Antibody Fv substitutions against ThiS

The starting design is an antibody Fv modelled on thiamine biosynthesis protein ThiS from Pseudomonadota. The structures and binding effects described here all come from computation, and none has been observed experimentally.

Target sequence: MQVLINGEAHALEAPIELAALLQQLGYRGETFAVAHNGGFVARSEYMNTQVESGDSLEIVAPVVGG

Starting design: VH: QVQLVQSGAEVKKPGSSVKVSCKASGGTLRNAAVSWVRQAPGQGLEWMGWIIPRFGITNYAQKFQGRVIITADESSNTAYMELNSLKSEDTAVYYCAKLERKIKIYGGEKTEKIEGIWGQGTMVTVSS VL: DIVLTQTPLSLPVSLGDQASISCRSSQSLLSSNGINNLHWYLQKPGQSPKLLIYKASNRLSGVPDRFSGSGSGTDFTLKISRVEAEDLGVYFCSQDDKGGDETFGAGTKLELK

Predicted structure:
Amino acid sequence: MQVLINGEAHALEAPIELAALLQQLGYRGETFAVAHNGGFVARSEYMNTQVESGDSLEIVAPVVGG
Amino acid sequence: QVQLVQSGAEVKKPGSSVKVSCKASGGTLRNAAVSWVRQAPGQGLEWMGWIIPRFGITNYAQKFQGRVIITADESSNTAYMELNSLKSEDTAVYYCAKLERKIKIYGGEKTEKIEGIWGQGTMVTVSS
Amino acid sequence: DIVLTQTPLSLPVSLGDQASISCRSSQSLLSSNGINNLHWYLQKPGQSPKLLIYKASNRLSGVPDRFSGSGSGTDFTLKISRVEAEDLGVYFCSQDDKGGDETFGAGTKLELK
Repeated sequence: MQVLINGEAHALEAPIELAALLQQLGYRGETFAVAHNGGFVARSEYMNTQVESGDSLEIVAPVVGG
Repeated sequence: QVQLVQSGAEVKKPGSSVKVSCKASGGTLRNAAVSWVRQAPGQGLEWMGWIIPRFGITNYAQKFQGRVIITADESSNTAYMELNSLKSEDTAVYYCAKLERKIKIYGGEKTEKIEGIWGQGTMVTVSS
Repeated sequence: DIVLTQTPLSLPVSLGDQASISCRSSQSLLSSNGINNLHWYLQKPGQSPKLLIYKASNRLSGVPDRFSGSGSGTDFTLKISRVEAEDLGVYFCSQDDKGGDETFGAGTKLELK
């Protein structure tokens, strides 16, 4: 399956929860913000947000660290 | 190629305010963070704060809390830093910097690429 | 308040020398996920700072392999195996471990003898 992350295509094995995807990508803590298909996702909703083929994510981290 | 061009040098009196602009070209600020860092003459780097323009989220260094306002205008692709109640100790070069992380996953293997682009700096001199 | 202490503050070298710069943090920068949130910048004379190494040891694309970073927790080192003229300038360590706040070390000036 493919998802767009910040406008670039990424290949994933299967649909995944946003929380799990963020962890795989190395996004941790509270130093980033996410939109899923154009909609802001509150941190409390990461576990309840399914990322599927064709989805678009905007992930912005203002720091280098993780 | 993304470039950040800052507004020109300014001379200010104590007690006044300055607003420095940081315009991006060749890319957008929408999916980036913009940090502001200053450097007094002959001194090191001092972080002032950052903004995530897409969401309007800001974070200010404690030292500048209450004096600094960081904003962005997506229509002009420009970030701004305003510093109020200027003192002579605020004489410095003010830099904006754009940070972007790019992560790719191929067959379960992750690669990470970080791009950091800095503006040319804006000298602000505070003197009576 | 995380304080980064760099040593030395000035490092005179001859071209071709190995250079070693130390950064010590007042608090551990090793995050719960095993990542050291310590980074290295170079500011060449008359230029803006540029990120060289992130997360203690990862070189940015385009940074020569003569640069290497190491260390964990509170003690970190940047090494340059063979100094070239383009490497001269001021090196800063930085951290961003606590809630997105950044701090910088005071800098180490790498300069010719």

HC and LC mark the binder's heavy and light chains, each numbered sequentially rather than by an antibody scheme. Residues without a chain label belong to the target.

The Fv sits over the target's C-terminal tail, with HC A33, W50 and I52 around P62 and mostly LC residues along V63 to G66. HC F55 lies on the neighbouring strand, and HC R54 forms a salt bridge with E58. CDR-H3 reaches across to H10 and the stretch from Q24 to Y27. Each trial is compared with the baseline, the best design up to that point.

Trial 1. With HC R101N introduced, the predicted affinity falls sharply. The CDR-H3 arginine lightly brushes both the L25 to Y27 stretch and the tail, whereas the asparagine variant cannot be placed reliably on the target. Asparagine is shorter and uncharged, so reach or charge may matter more here than the faint contacts suggest. The substitution is dropped.

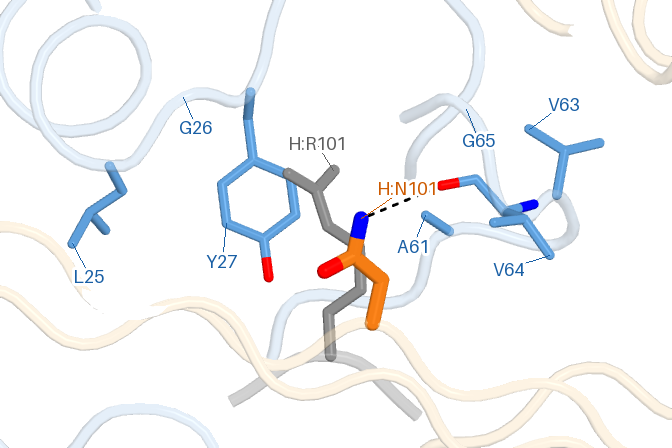
HC R101N beside L25 to Y27 and the tail, with the old side chain gray, the new one orange and target residues blue. The close-ups each come from a single predicted structure, whose polar contacts are dashed; the discussion ignores those that don't recur across predictions.

Trial 2. If we introduce HC I57T, the model gives looser binding. The isoleucine, in CDR-H2, only grazes A33, and with the smaller, polar threonine the binding mode becomes uncertain. So slight a contact does not explain the loss. HC I57 stays.

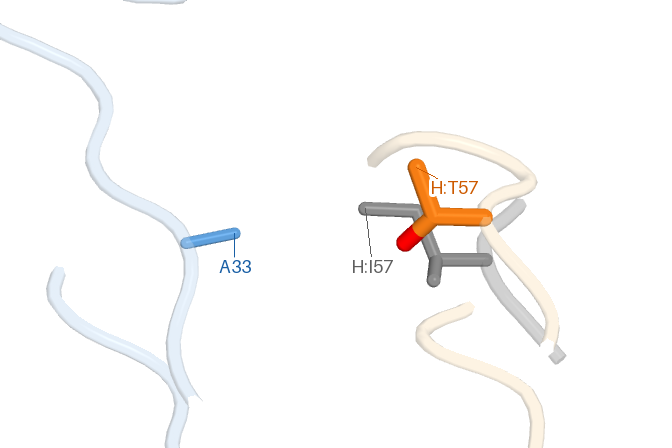
HC I57T near target A33.

Trial 3. In this binder, HC R101M greatly reduces predicted binding. The arginine's light contacts with the target again give way to an unreliable pose. Methionine keeps much of the length but lacks the charged, hydrogen-bonding tip, which suggests that a long side chain alone is insufficient. The baseline is unchanged.

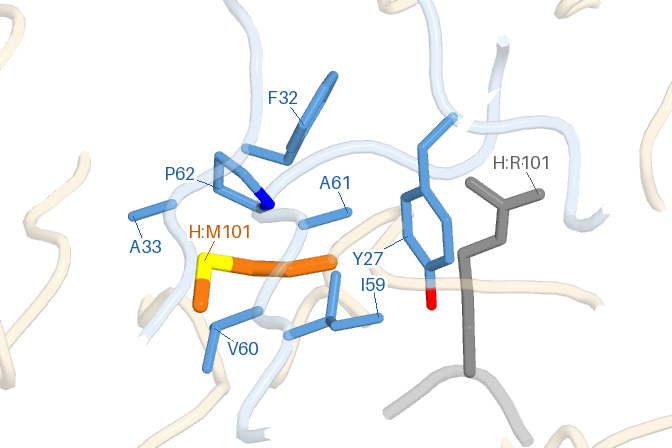
HC R101M, overlaid on the earlier design's pose, near Y27, F32, A33 and I59 to P62.

Trial 4. With HC N31R and HC K104S introduced, the computed affinity holds roughly steady. In CDR-H1, the asparagine skims N6, E58 and V60, while the arginine rests against N6 and hydrogen bonds to its backbone. In CDR-H3, serine replaces the lysine's faint contacts at E8 and H10 with a hydrogen bond to E8. The new bonds bring no net gain, though the individual effects are unknown. Neither substitution is kept.

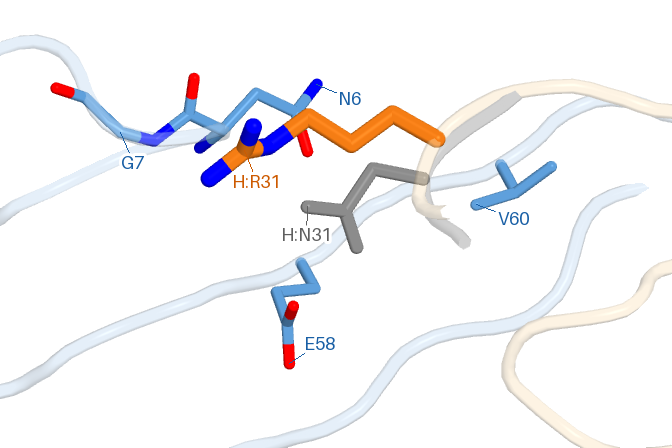
HC N31R with N6, G7, E58 and V60.

Trial 5. If we introduce HC W50Y, weaker binding is predicted. Both aromatic side chains lie against P62 from CDR-H2. Proline rings stack well on aromatic faces, and the broader tryptophan probably covers this one more fully. HC W50 is retained.

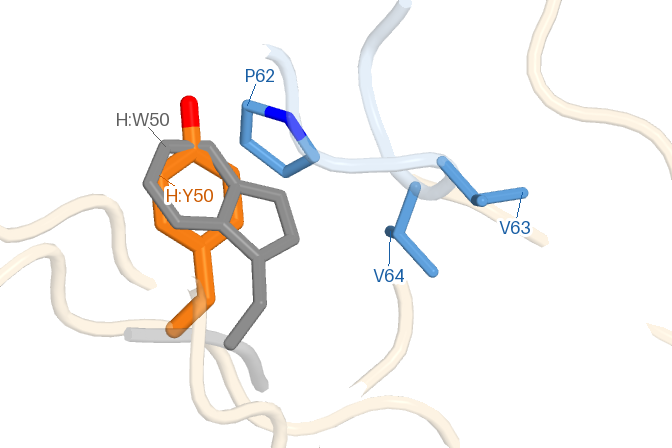
HC W50Y with P62, V63 and V64.

Trial 6. LC S31H does not appreciably alter modelled binding. The CDR-L1 serine has no consistent contact with the target, while histidine reaches R28. Touching a flexible loop arginine without forming a salt bridge or hydrogen bond may be worth little. The baseline keeps the serine.

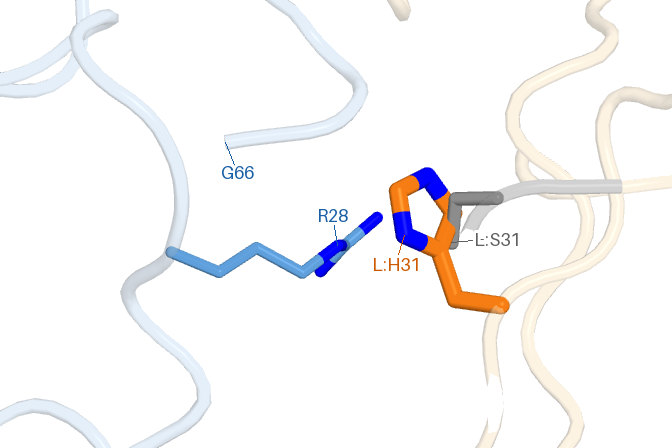
LC S31H with R28 and G66.

Trial 7. With HC N31H introduced, the predicted affinity rises. Where the CDR-H1 asparagine only skims the surface, histidine hydrogen bonds to N6 and sits against both N6 and E58. Its compact, polar ring seems to fit between these residues. The arginine in trial 4 also bonds to N6, but lacks the close E58 contact and comes with a second substitution. HC N31H enters the baseline.

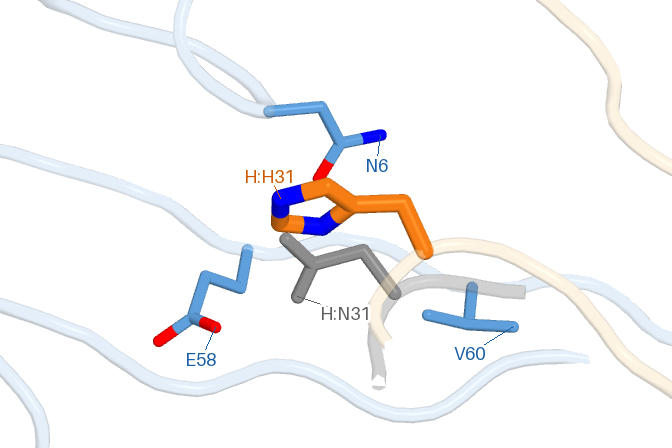
HC N31H with N6, E58 and V60.

Trial 8. If we introduce HC F55G, we can expect much looser binding. The CDR-H2 phenylalanine covers a hydrophobic patch formed by A33, V34, A35 and F40. Glycine has no side chain to bury there, and the variant has no dependable pose, consistent with the ring serving as an anchor. HC F55 stays.

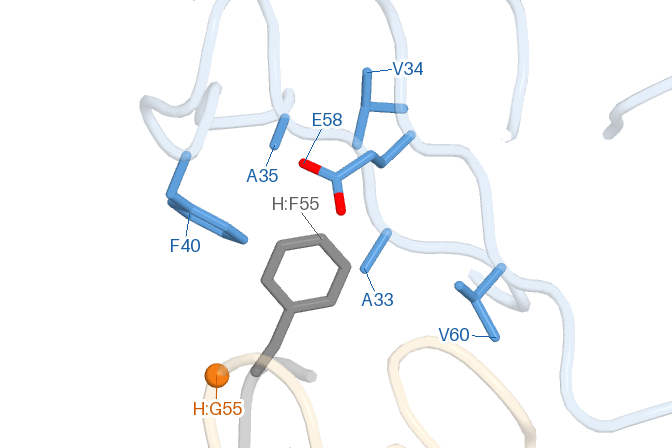
HC F55G, overlaid on the earlier design's pose, with A33 to A35, F40, E58 and V60.

Trial 9. Together, HC I105F and LC Y54L strongly reduce predicted binding. The CDR-H3 isoleucine contacts Q24 and L25, but phenylalanine keeps only L25. The framework tyrosine lies against V64, whereas leucine merely grazes V63. The binder shifts, also losing the contacts of HC L99 with V64, HC K104 with H10 and LC K55 with G65. Both new side chains are hydrophobic, so shape may be the problem, but the loss cannot be assigned to either one. Both are discarded.

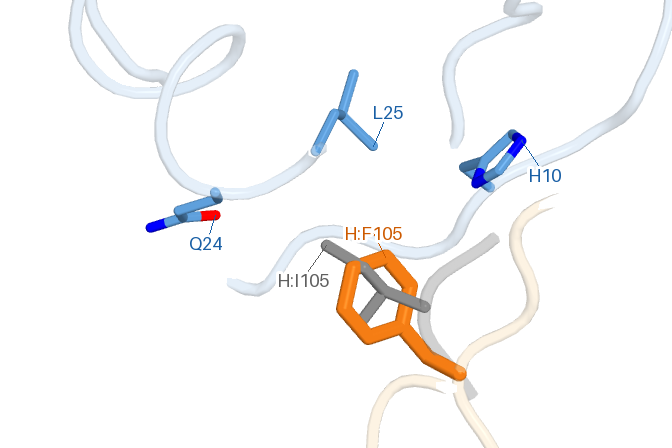
HC I105F with H10, Q24 and L25.

Trial 10. With HC R30Y introduced, the computed affinity falls. In the baseline, this CDR-H1 arginine forms a salt bridge with E58, while the neutral tyrosine finds no lasting contact. HC H31 also loses its close fit against N6, HC K104 against H10 and HC I105 against Q24. The charge pair probably helps hold this side of the interface in place, and HC R30 is retained.

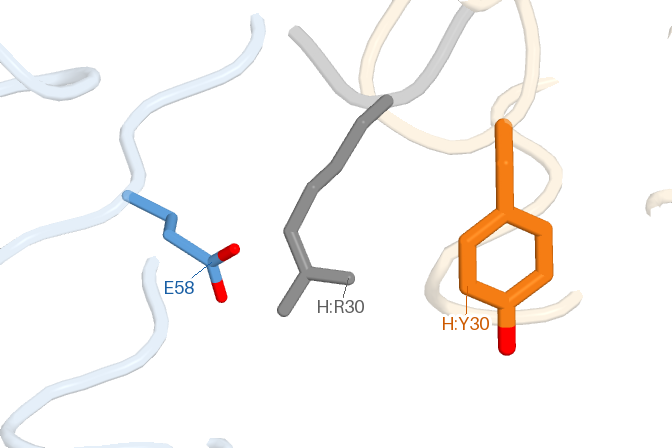
HC R30Y with E58.

Trial 11. If we introduce HC R30Q and LC D96L, the prediction is far looser binding. Glutamine lacks the charge for the E58 salt bridge. In CDR-L3, the aspartate touches V63 and hydrogen bonds to the backbone of V64 and G65, which a leucine side chain cannot do. The resulting pose is uncertain. Either substitution could be responsible, and neither is kept.

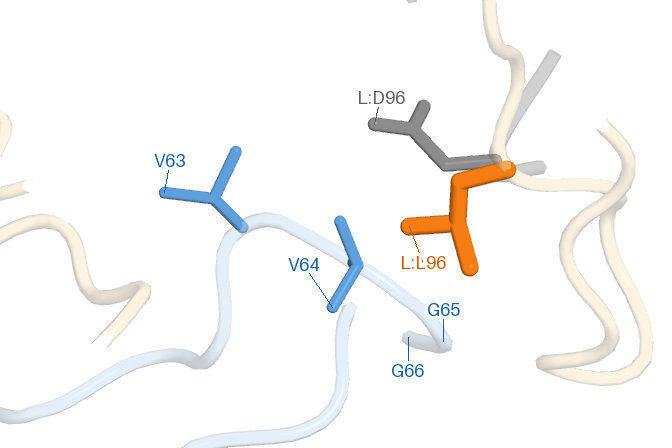
LC D96L with V63 to G66.

Trial 12. In combination, HC A33V and HC R101Q sharply reduce modelled binding. In the baseline, the CDR-H1 alanine sits against P62 and the arginine hydrogen bonds to the V64 backbone. The variant has no reliable placement. Valine adds bulk beside the proline, and glutamine removes the charge also lost in trials 1 and 3, but this trial cannot separate the effects. The baseline stands.

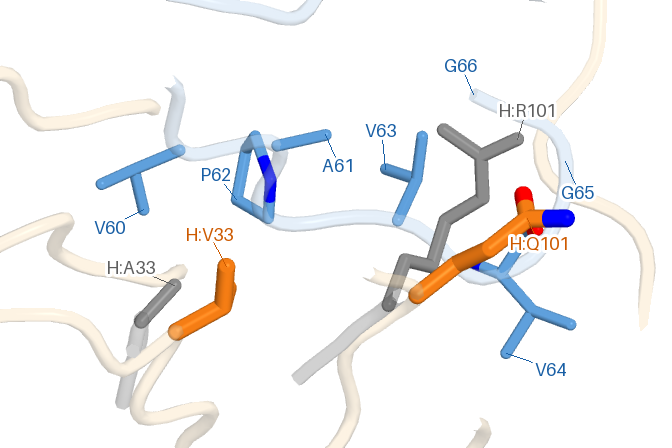
HC R101Q and HC A33V, overlaid on the earlier design's pose, with V60 to G66.

Trial 13. With HC A33G introduced, the predicted affinity rises substantially. Alanine presses against P62, while glycine only brushes V60, A61 and P62. New contacts appear nearby, as HC W50 and LC E102 both meet V63. Removing the methyl group probably lets the tail settle further between the chains, so a lighter contact here allows a better fit overall. HC A33G joins the baseline.

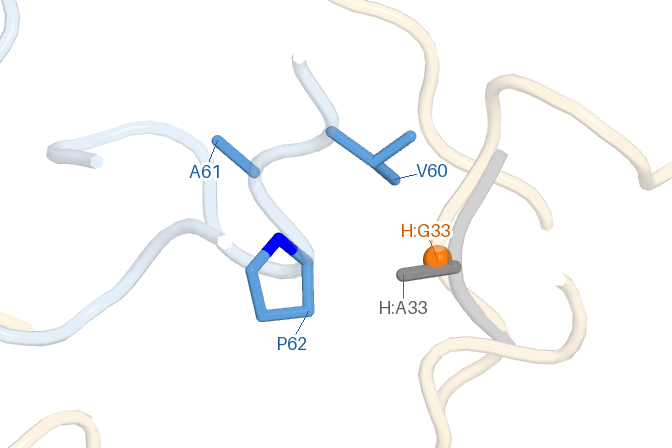
HC A33G with V60, A61 and P62.

Trial 14. If we introduce HC K110T and LC N33D, the model gives tighter binding. In CDR-H3, threonine keeps the lysine's contact with L25 and adds a hydrogen bond to the backbone of Q24, near the end of the helix. In CDR-L1, the asparagine only grazes R28, whereas the negatively charged aspartate lies against it in a salt bridge. HC R101 trades its hydrogen bond to the G26 backbone for bonds to Y27 and the L25 backbone. HC I105 gains contact with H10 as HC K104 loses it, and HC H31 eases away from E58. Either new polar interaction could contribute, and both substitutions are carried forward.

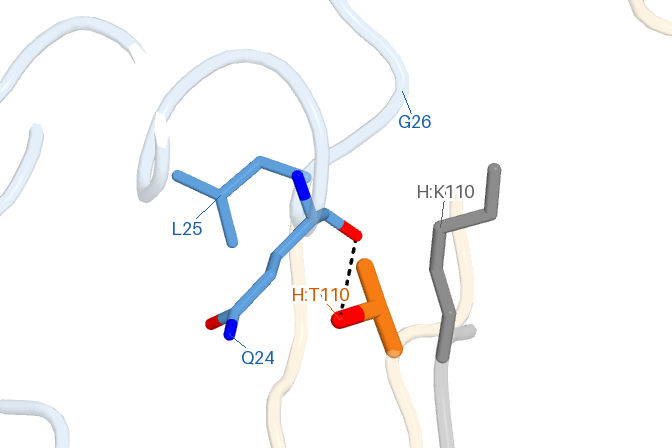
HC K110T with Q24, L25 and G26.

Trial 15. In this binder, HC F55N greatly reduces predicted binding. Instead of covering A33 to A35 and F40, the asparagine makes only glancing contact with A33 and F40. HC H31 regains its contact with E58, which does not compensate. As with glycine, the likely cost is the loss of a large nonpolar surface over this patch. The phenylalanine stays.

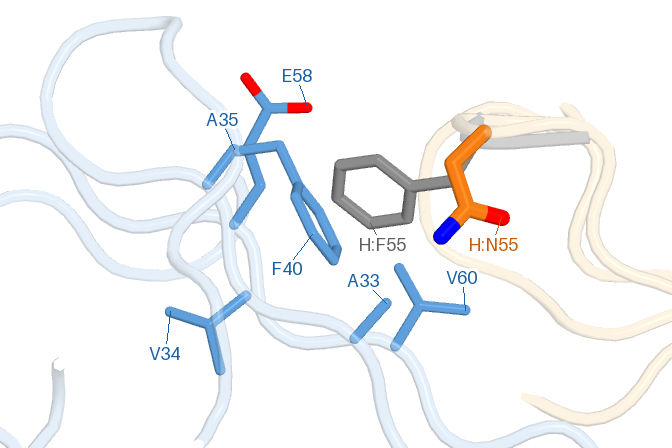
HC F55N with A33 to A35, F40, E58 and V60.

Trial 16. With LC N37Y introduced, the computed affinity is about the same. The CDR-L1 asparagine just reaches G65 in the baseline, and tyrosine lies more fully against it. A glycine near the end of the tail offers little surface to bury, which may explain why the ring adds nothing. The substitution is not adopted.

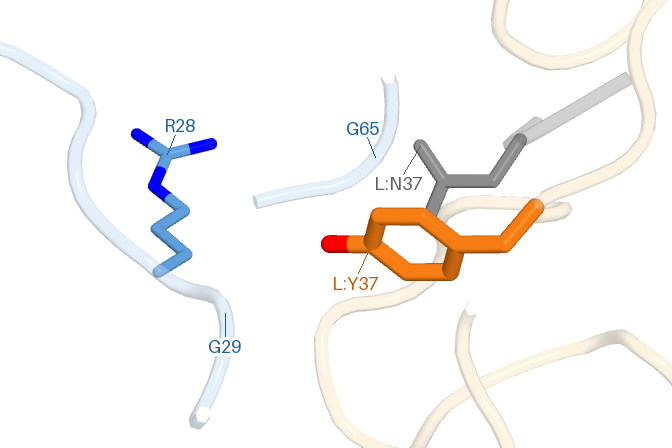
LC N37Y with R28, G29 and G65.

Trial 17. If we introduce LC N37G, binding is expected to hold steady. The faint contact with G65 disappears, and glycine makes no regular contact in its place. Since both enlarging and removing the side chain have little effect, this position appears to carry little of the interface. LC N37 remains.

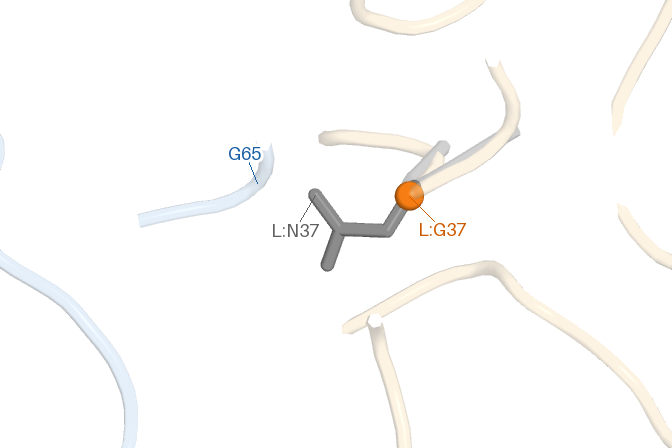
LC N37G with G65.

Trial 18. HC G33V strongly reduces modelled binding. Valine presses on P62 where glycine only brushes it, and the binder shifts. HC W47 gains a contact with G65, HC W50 a hydrogen bond to the G65 backbone and HC H31 a hydrogen bond to E58. However, HC R30 loses its salt bridge with E58, and HC H31 loses its hold on N6. With glycine favored over both alanine and valine, crowding at P62 is the likely cause. The glycine stays.

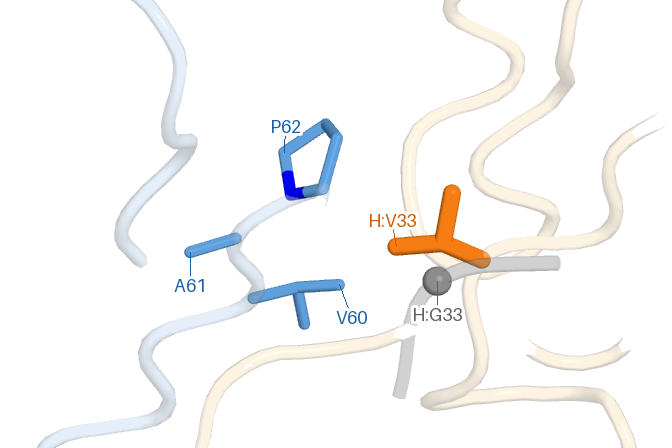
HC G33V with V60, A61 and P62.

The best design is the one from trial 14, carrying HC N31H, HC A33G, HC K110T and LC N33D. It is predicted to bind far better than the starting design, and its interface is modelled with confidence.

Final design: VH: QVQLVQSGAEVKKPGSSVKVSCKASGGTLRHAGVSWVRQAPGQGLEWMGWIIPRFGITNYAQKFQGRVIITADESSNTAYMELNSLKSEDTAVYYCAKLERKIKIYGGETTEKIEGIWGQGTMVTVSS VL: DIVLTQTPLSLPVSLGDQASISCRSSQSLLSSDGINNLHWYLQKPGQSPKLLIYKASNRLSGVPDRFSGSGSGTDFTLKISRVEAEDLGVYFCSQDDKGGDETFGAGTKLELK

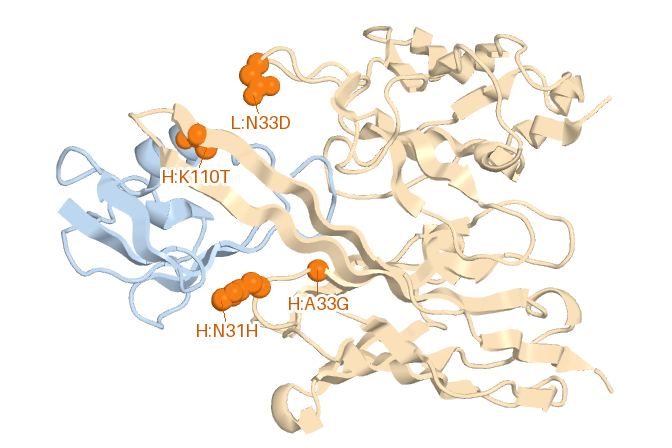
The final complex, with the target pale blue, the binder pale orange and side chains that differ from the start shown as orange spheres.

Against ThiS, the predictions favor a binder that makes room for the tail and covers the hydrophobic patch beside it. That means glycine at HC 33, tryptophan at HC 50 against P62 and V63, and phenylalanine at HC 55 over A33 to A35 and F40. LC Y54 and LC D96 also hold the tail, through ring contact and backbone hydrogen bonds respectively, although each is substituted only as part of a pair.

Around this core, the predictions favor well-matched polar groups: arginine at HC 30 for E58, histidine at HC 31 for N6, and arginine at HC 101 near L25 and Y27. Threonine at HC 110 for the Q24 backbone and aspartate at LC 33 for R28 are favored together. Isoleucine is preferred to threonine at HC 57, for reasons the contacts leave unclear.

The changes to avoid, on these predictions, are added bulk at HC 33, a smaller ring at HC 50, a small or polar residue at HC 55, and neutral replacements for HC R30 or HC R101. Extra contact at LC 31 or LC 37 brings no computed benefit.